# Fitting a minibinder to a HEAT repeat surface

The starting design is a 63-residue minibinder that lays two helices and their connecting loop against a helical face of its target, a HEAT repeat domain-containing protein from Enterobacteriaceae.

Target sequence: MNDAKSIINKYRSMSDSEKIEYLRGFNSSLDLMLANFLVDIVKDKSEDELLRIEAVKILGLYRGEYNDELIKKELLKLIVDEDDDEDLKVYIINAFSLMNISESDIDFFLSVIRGEYYILVKEAAFSLLVYHKNSTPAHNALNELLNDETFGKSAKRELNL

Starting binder: LSPRVLRILWDVALSMGFANAGEIIEIISEKFGTEEDNEAMDSMSDEELEEFLRKELEEVRKQ

Modelled complex:
Amino acid sequence: MNDAKSIINKYRSMSDSEKIEYLRGFNSSLDLMLANFLVDIVKDKSEDELLRIEAVKILGLYRGEYNDELIKKELLKLIVDEDDDEDLKVYIINAFSLMNISESDIDFFLSVIRGEYYILVKEAAFSLLVYHKNSTPAHNALNELLNDETFGKSAKRELNL
Amino acid sequence: LSPRVLRILWDVALSMGFANAGEIIEIISEKFGTEEDNEAMDSMSDEELEEFLRKELEEVRKQ
């Protein structure tokens, strides 16, 4: 298994096209060093959007046994950032749904659904709640959405009401 | 599914309006779980694979 430092050094020596292909082939469970490196790619607004998206996918698909809290904190900042691409936010929310979801995370996504966000971002947040609906916090959040103008019918359906 | 197929599937699913890529990954992985399936998909160009997956997801949507 390649260690994180050698992976990072190899990535940094590549052209952008080589970097995209390298990330698309990545299939090893992440350690915290690699996860933080990928977060740095996602945060870098000067990076090619395709690279930022590929890094987000890896964070979700190949999540390791580390504590997710710092990674989730950084990703949440990107969701609230008005300057970031809306497509990237959708990818972030989808990757986030593959991570460990806490009650505070559910509260955040409920605030996205109720807030001033692009409809596709709200839909991704709603789908995260549905994906985790067997957890008590997500179930409760769906109940709070029963009267929502946009998502109320969908919440009613998912709760079998 | 191979790493390449997973990434392309994720992109195709979102482009078609599916809200949760994880659900779609589970569905397609169940349908195409054999070594032969993976080899066939890995032999396609990116364009061929995108078209294949788009057709499969249209079938999922119809059900």
């Amino acid at each position: 298994m390649n260690d994180a430092k050698s992976i990072i050094n190899k990535y940094r020596s590549m052209s952008d096209s080589e970097k995209i292909e390298y990330l698309r082939g990545f299939n090893s469970s992440l350690d915290l060093m690699l996860a933080n490196f990928l977060v740095d790619i996602v945060k870098d607004k000067s990076e090619d959007e395709l690279l930022r998206i590929e890094a987000v996918k890896i964070l979700g698909l190949y999540r390791g046994e580390y504590n997710d809290e710092l990674i989730k904190k950084e990703l949440l900042k990107l969701i609230v950032d008005e300057d970031d691409d809306e497509d990237l936010k959708v990818y972030i929310i989808n990757a986030f749904s593959l991570m460990n979801i806490s009650e505070s995370d559910i509260d955040f996504f409920l605030s996205v659904i109720r807030g001033e966000y692009y409809i596709l971002v709200k839909e991704a947040a709603f789908s995260l709640l549905v994906y985790h609906k067997n957890s008590t916090p997500a179930h409760n959040a769906l109940n709070e959405l029963l009267n929502d103008e946009t998502f109320g019918k969908s919440a009613k359906r998912e709760l079998n009401l | 599914l191979s790493p390449r197929v997973l990434r392309i599937l994720w992109d195709v699913a979102l482009s078609m309006g599916f809200a949760n890529a994880g659900e779609i990954i589970e569905i397609i992985s169940e349908k195409f779980g054999t070594e032969e399936d993976n080899e066939a998909m890995d032999s396609m160009s990116d364009e061929e694979l995108e078209e294949f997956l788009r057709k499969e997801l249209e079938e999922v949507r119809k059900q």

On the binder's first helix, Trp10 lies among target residues Lys57, Leu61, Tyr91, Asn94, Ala95 and Leu98, while its neighbor Asp11 forms a salt bridge with that lysine. The loop and second helix hydrogen-bond to target Asn94, Ser127 and Tyr131.

All structures and outcomes here are computed predictions, plausible but untested by experiment. Each design adds substitutions to the running best and is compared with it.

## The first helix and its surroundings

Q: What does W10L/L14F do to the starting design?

A: It is strongly disfavored by the calculation. Binder Trp10 had covered a broad patch, with Leu14 resting against target Val90 and Tyr91. Afterward, the binder cannot be placed reliably. Leucine may underfill the tryptophan's site, or phenylalanine may crowd its own.

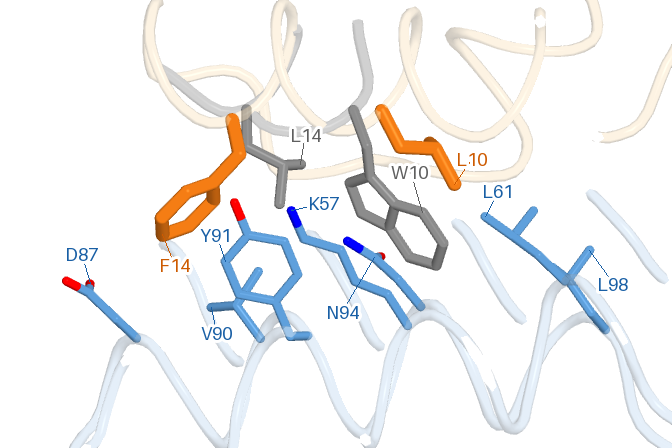
W10L/L14F, with old side chains in gray, new ones in orange and target residues, including Leu61, Val90 and Tyr91, in blue. The close-ups each come from a single predicted structure, whose polar contacts are dashed; some don't hold up in repeat predictions, and the text doesn't count them.

Q: How does W10Q/A21S fare?

A: By the score it is far inferior, so the start remains the running best. No dependable pose shows whether binder position 21 keeps its backbone hydrogen bond to target Asn94. Trading a large aromatic ring for polar glutamine is a plausible cause, though the serine may contribute.

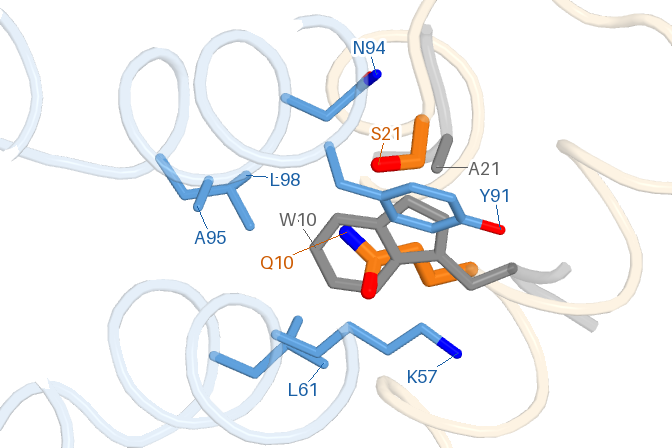
W10Q/A21S beside target Tyr91, Asn94 and Leu98.

Q: What comes of P3K/R7S?

A: The calculation strongly favors it, and it becomes the running best. Binder Pro3 had touched target Gly25 and Asn27; Lys3 instead lies against target Leu61 and Tyr62. Binder Arg7 had a salt bridge to target Glu54 and hydrogen bonds to target Leu23, Phe26 and Tyr62. Ser7 gives these up, keeps the backbone hydrogen bond to target Lys57 and adds another bond to it.

Binder Leu6 also settles against target Leu61, and binder Asp11 against target Lys57. A smaller residue at position 7 may let the helix seat better, although the two substitutions share the result.

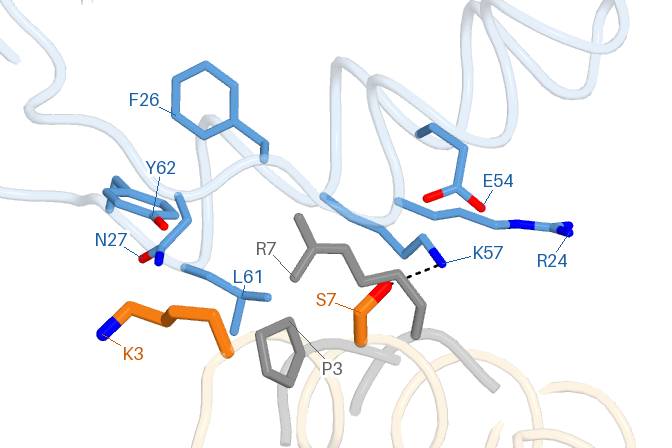
P3K/R7S with target Glu54, Lys57, Leu61 and Tyr62.

Q: Where does S15D/G33P rank?

A: It is about level by the score and is not kept. Neither binder position holds a lasting contact with the target, before or after. Binder Glu23 picks up a contact with target Tyr131, without evident benefit.

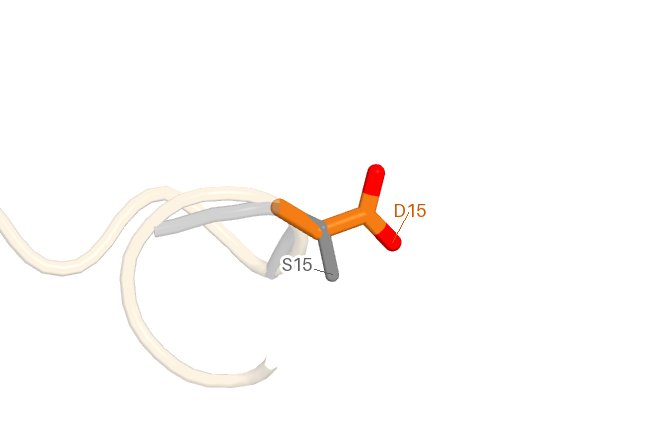
S15D, with no target residue near enough to draw.

Q: What happens with W10T/D11Q?

A: This design is heavily disfavored by the calculation, and its placement is uncertain. Threonine offers little of the surface of binder Trp10. Neutral glutamine relieves binder Asp11's nearness to the like-charged target Glu54, but cannot form its salt bridge with target Lys57. Either loss could matter.

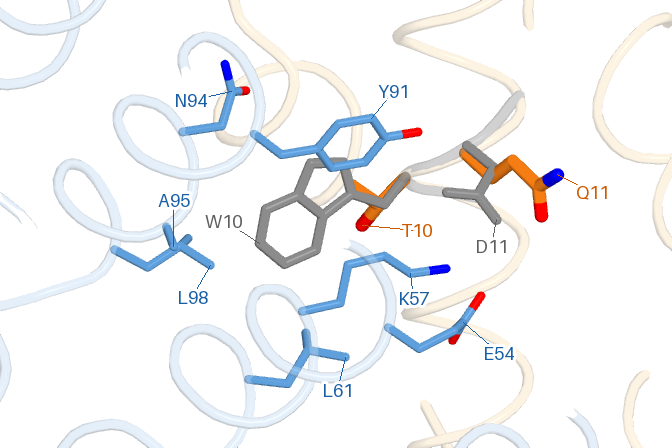
W10T/D11Q laid onto the earlier design's pose, near target Glu54, Lys57 and Tyr91.

Q: How does L6K/G33P compare?

A: The calculation has no real preference, so the running best stands. Binder Lys6 leans on target Leu61 as Leu6 did, perhaps because lysine's hydrocarbon stem can stand in for leucine. Binder position 33 again stays out of the interface.

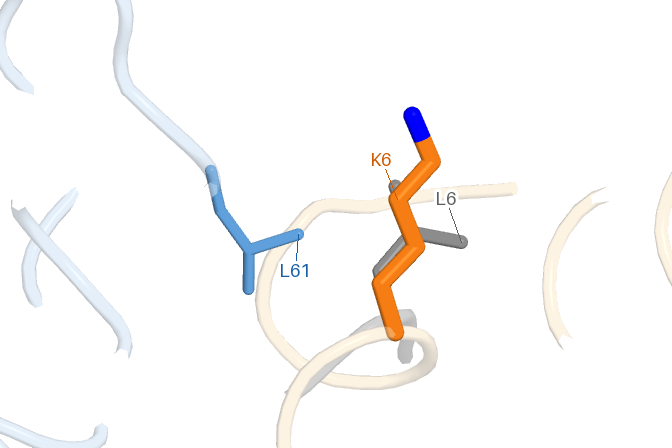
L6K next to target Leu61.

## The loop and the helices on either side

Q: What is the effect of A19N/E26I?

A: It is inferior by the score. Binder Ala19 made backbone hydrogen bonds to target Asn94 and Ser127, and Asn19 keeps only the first. Binder Ile26 still touches target Tyr131 but lacks glutamate's hydrogen bond to it. A new bond from binder Asn20 to the backbone of target Ser127 apparently does not compensate.

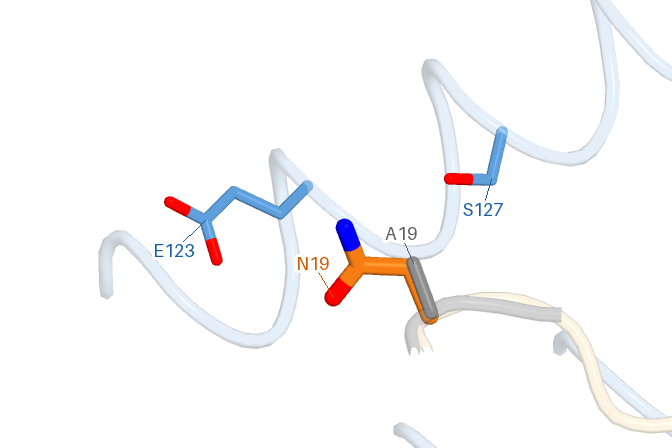
A19N near target Glu123 and Ser127.

Q: And W10F/L14T?

A: The pair is strongly disfavored by the calculation. Binder Phe10 reaches the same target residues as tryptophan, though with a smaller ring. Binder Thr14 loses leucine's contact with target Val90 and hydrogen-bonds to target Asn94, while the loop's bonds to that asparagine rearrange. Thinner hydrophobic packing or the disturbed loop could explain the drop.

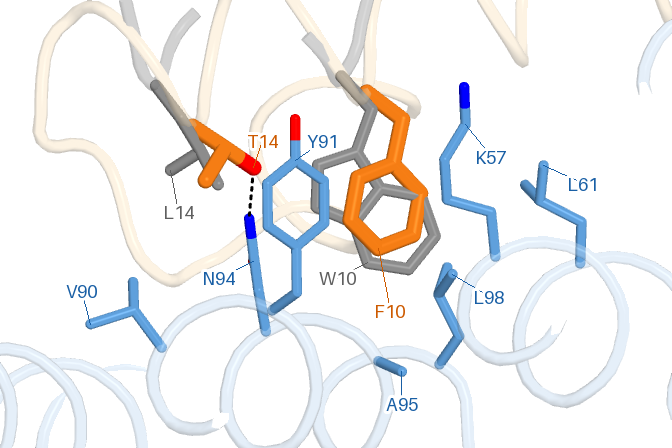
W10F/L14T among target Val90, Tyr91, Asn94 and Leu98.

Q: What does S7R/K31E bring?

A: The result is inferior by the score. Binder Arg7 reaches the backbone of target Arg24 and Phe26 and touches target Leu61, but forfeits serine's hydrogen bonds to target Lys57. Binder position 31 has no persistent target partner with either charge, making the arginine the likelier cause.

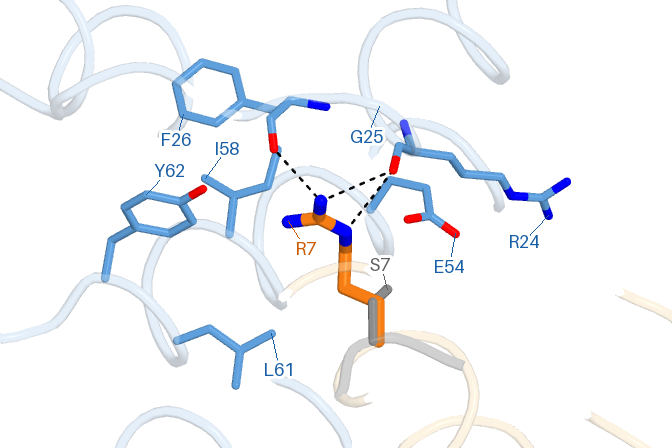
S7R with target Arg24, Phe26 and Leu61.

Q: How is S7D/A19N judged?

A: It is far inferior by the score. Binder Asp7 gains a salt bridge with target Lys57 but sits close to the negative target Glu54, and binder Asp11 no longer nestles against the lysine. The patch may be too crowded with acids. Binder Asn19 also loses the bond to target Ser127 again, so the blame may be shared.

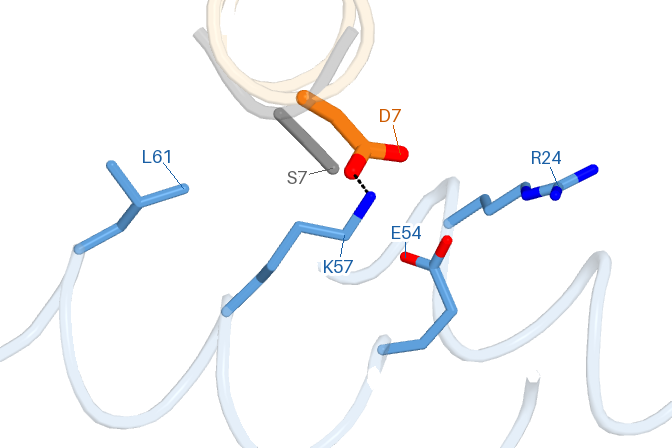
S7D beside target Glu54 and Lys57.

Q: What follows from K3L/A21R?

A: The calculation disfavors it by a wide margin and finds no trustworthy placement. Binder Lys3 had rested on target Leu61 and Tyr62, and the backbone of binder Ala21 had bonded to target Asn94. Arginine may be too long for that close approach, but there are no new contacts to confirm it.

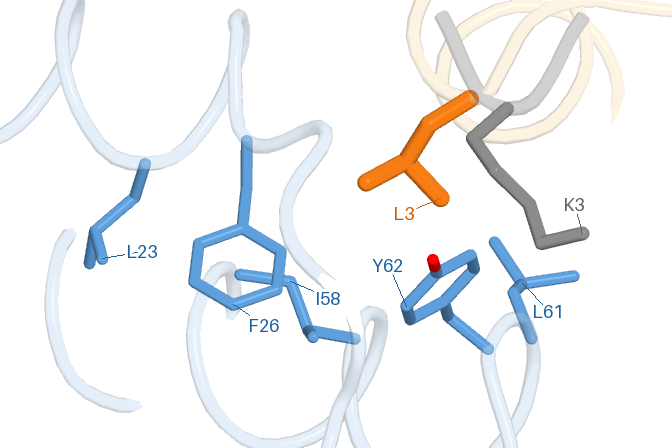
K3L near target Ile58, Leu61 and Tyr62.

## The two helices, from target Lys57 to Tyr131

Q: How does R4Y/G22A fare?

A: It is favored by the calculation and becomes the running best. Binder Gly22 only grazed the target, whereas the methyl group of Ala22 meets target Ser97, Leu98 and Tyr131. Alanine also generally stabilizes a helix relative to glycine. Binder Tyr4 touches target Arg24, where Arg4 had no regular partner, so both substitutions may help.

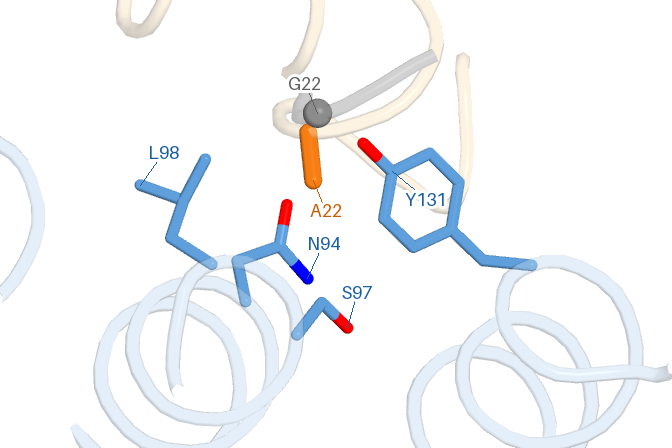
G22A facing target Ser97, Leu98 and Tyr131.

Q: What about A19S/I25L?

A: The score is essentially unchanged, and neither substitution is carried forward. Binder Ser19 keeps the backbone bond to target Asn94 and drops the one to Ser127. Binder Leu25 rests on target Leu98, which isoleucine only brushed. The changes may offset each other, or both may be minor.

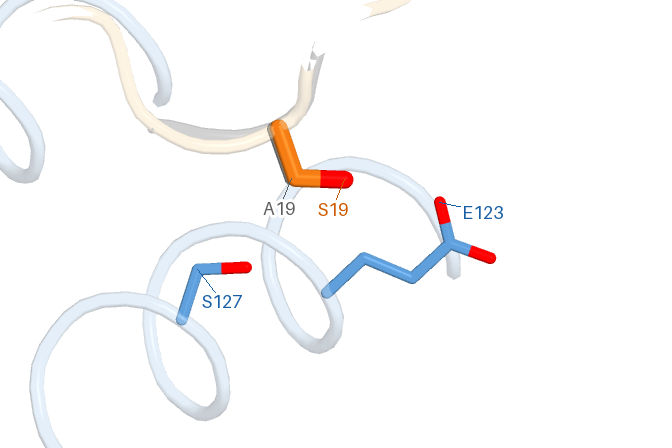
A19S beside target Glu123 and Ser127.

Q: Where does A19M/A22F land?

A: By the score, it is far inferior. Binder Met19 gains contact with target Glu123 but loses the bond to target Ser127. Binder Phe22 retains target Leu98 and Tyr131 while losing Ser97. A ring may be too bulky for a space that suits a methyl group, though its effect is not isolated.

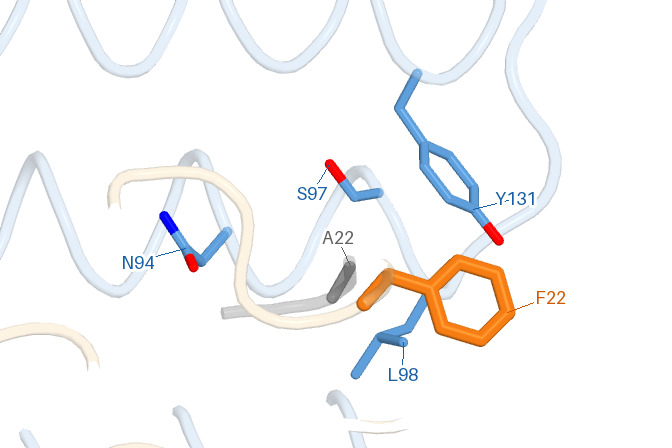
A22F with target Ser97, Leu98 and Tyr131.

Q: What does S7F/E23A do?

A: It is sharply disfavored by the calculation. Binder Phe7 lies against target Lys57, Ile58 and Leu61, but serine's hydrogen bonds are gone, as is binder Asp11's packing against the lysine. Binder Ala23 touches target Tyr131 as glutamate did, which points tentatively to position 7.

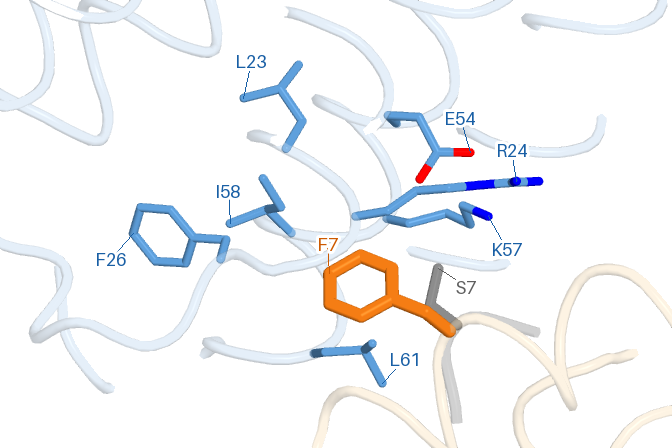
S7F among target Lys57, Ile58 and Leu61.

Q: What is the verdict on A21V/I25F?

A: Superior by the score, this design takes over as the running best. Binder Phe25 makes full contact with target Leu61 and Leu98, which Ile25 scarcely reached. Binder Val21 preserves alanine's packing and backbone bond with target Asn94. An aromatic ring plausibly suits the two leucines, though valine may contribute. Nearby, binder Asn20 regains a hydrogen bond to target Ser97, while binder Ala19 loses its bond to target Ser127.

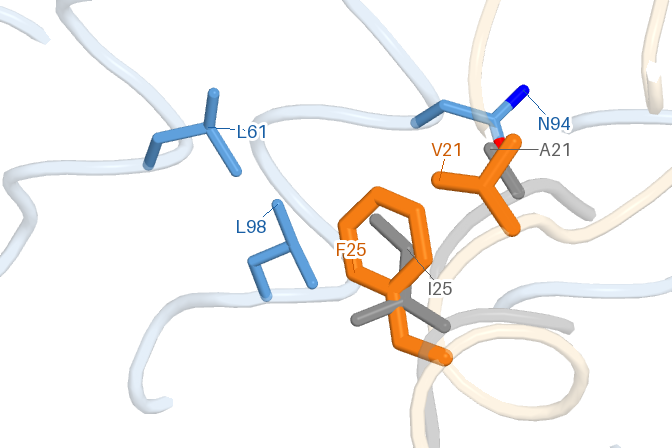
A21V/I25F against target Leu61, Asn94 and Leu98.

Q: How does S7L/L14I turn out?

A: It is disfavored by the calculation. Binder Leu7 touches target Lys57 and Leu61 and keeps the backbone bond, but has no hydroxyl for serine's other bond to the lysine. Binder Ile14 holds target Tyr91 and loses Val90, suggesting that shape matters even between side chains of equal size.

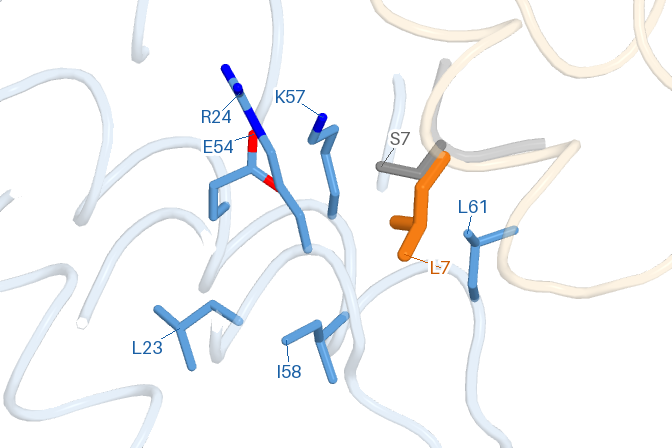
S7L near target Glu54, Lys57 and Leu61.

Q: What happens with E23A/F25S?

A: The design is far inferior by the score. Small, polar Ser25 on the binder loses phenylalanine's hold on target Leu61 and Leu98, and binder Ala23 only skims target Tyr131, where glutamate had rested. Uncovering the leucines is a likely cost, although both substitutions remove contact.

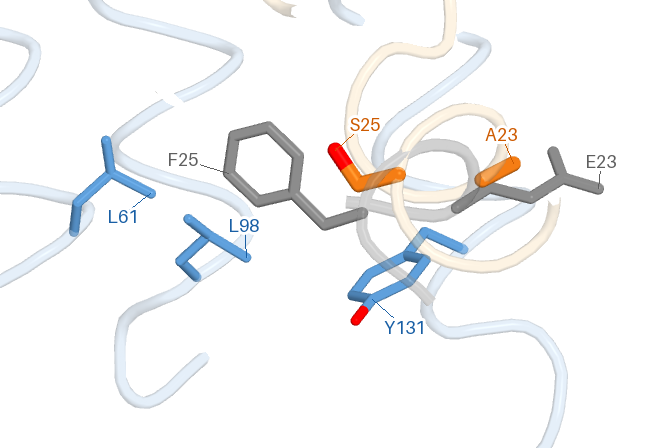
E23A/F25S with target Leu61, Leu98 and Tyr131.

## The whole interface

The best design overall carries P3K/R4Y/R7S/A21V/G22A/I25F. It is strongly favored over the start by the calculation, and its interface is predicted with confidence.

Final binder: LSKYVLSILWDVALSMGFANVAEIFEIISEKFGTEEDNEAMDSMSDEELEEFLRKELEEVRKQ

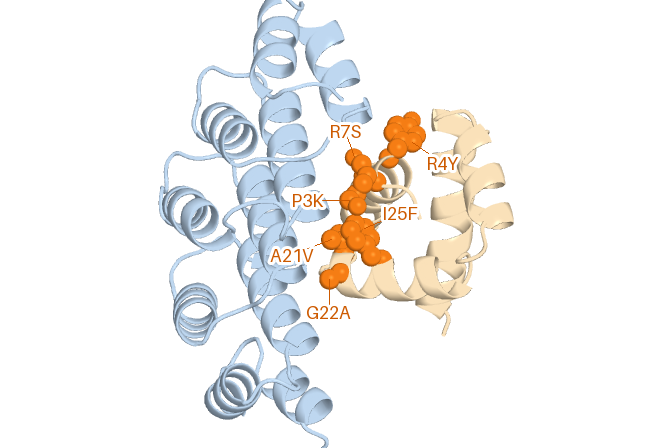
The final complex, with the target in pale blue, the binder in pale orange and side chains that differ from the start as orange spheres.

What does this target want? Because the substitutions came in pairs, the preferences at single positions are inferences.

On the binder's first helix, the predictions favor Trp10 in the broad site bounded by target Leu61, Tyr91 and Leu98; every design replacing it ranks far lower. Beside it they favor an acidic Asp11 for target Lys57, Leu14 for target Val90 and Tyr91, and Lys3 along target Leu61 and Tyr62. Binder position 7 does best as a small, hydrogen-bonding serine.

In the binder's loop and second helix, they favor compact residues at 19 and 21, with backbones bonded to target Asn94. They also favor alanine at 22 against target Ser97 and Tyr131, phenylalanine at 25 across target Leu61 and Leu98, and a hydrogen-bonding glutamate at 26 for target Tyr131.

On the binder, the predictions argue against shrinking position 10, adding bulk or negative charge at 7, putting very large side chains at 21 or 22, and leaving a small polar residue at 25.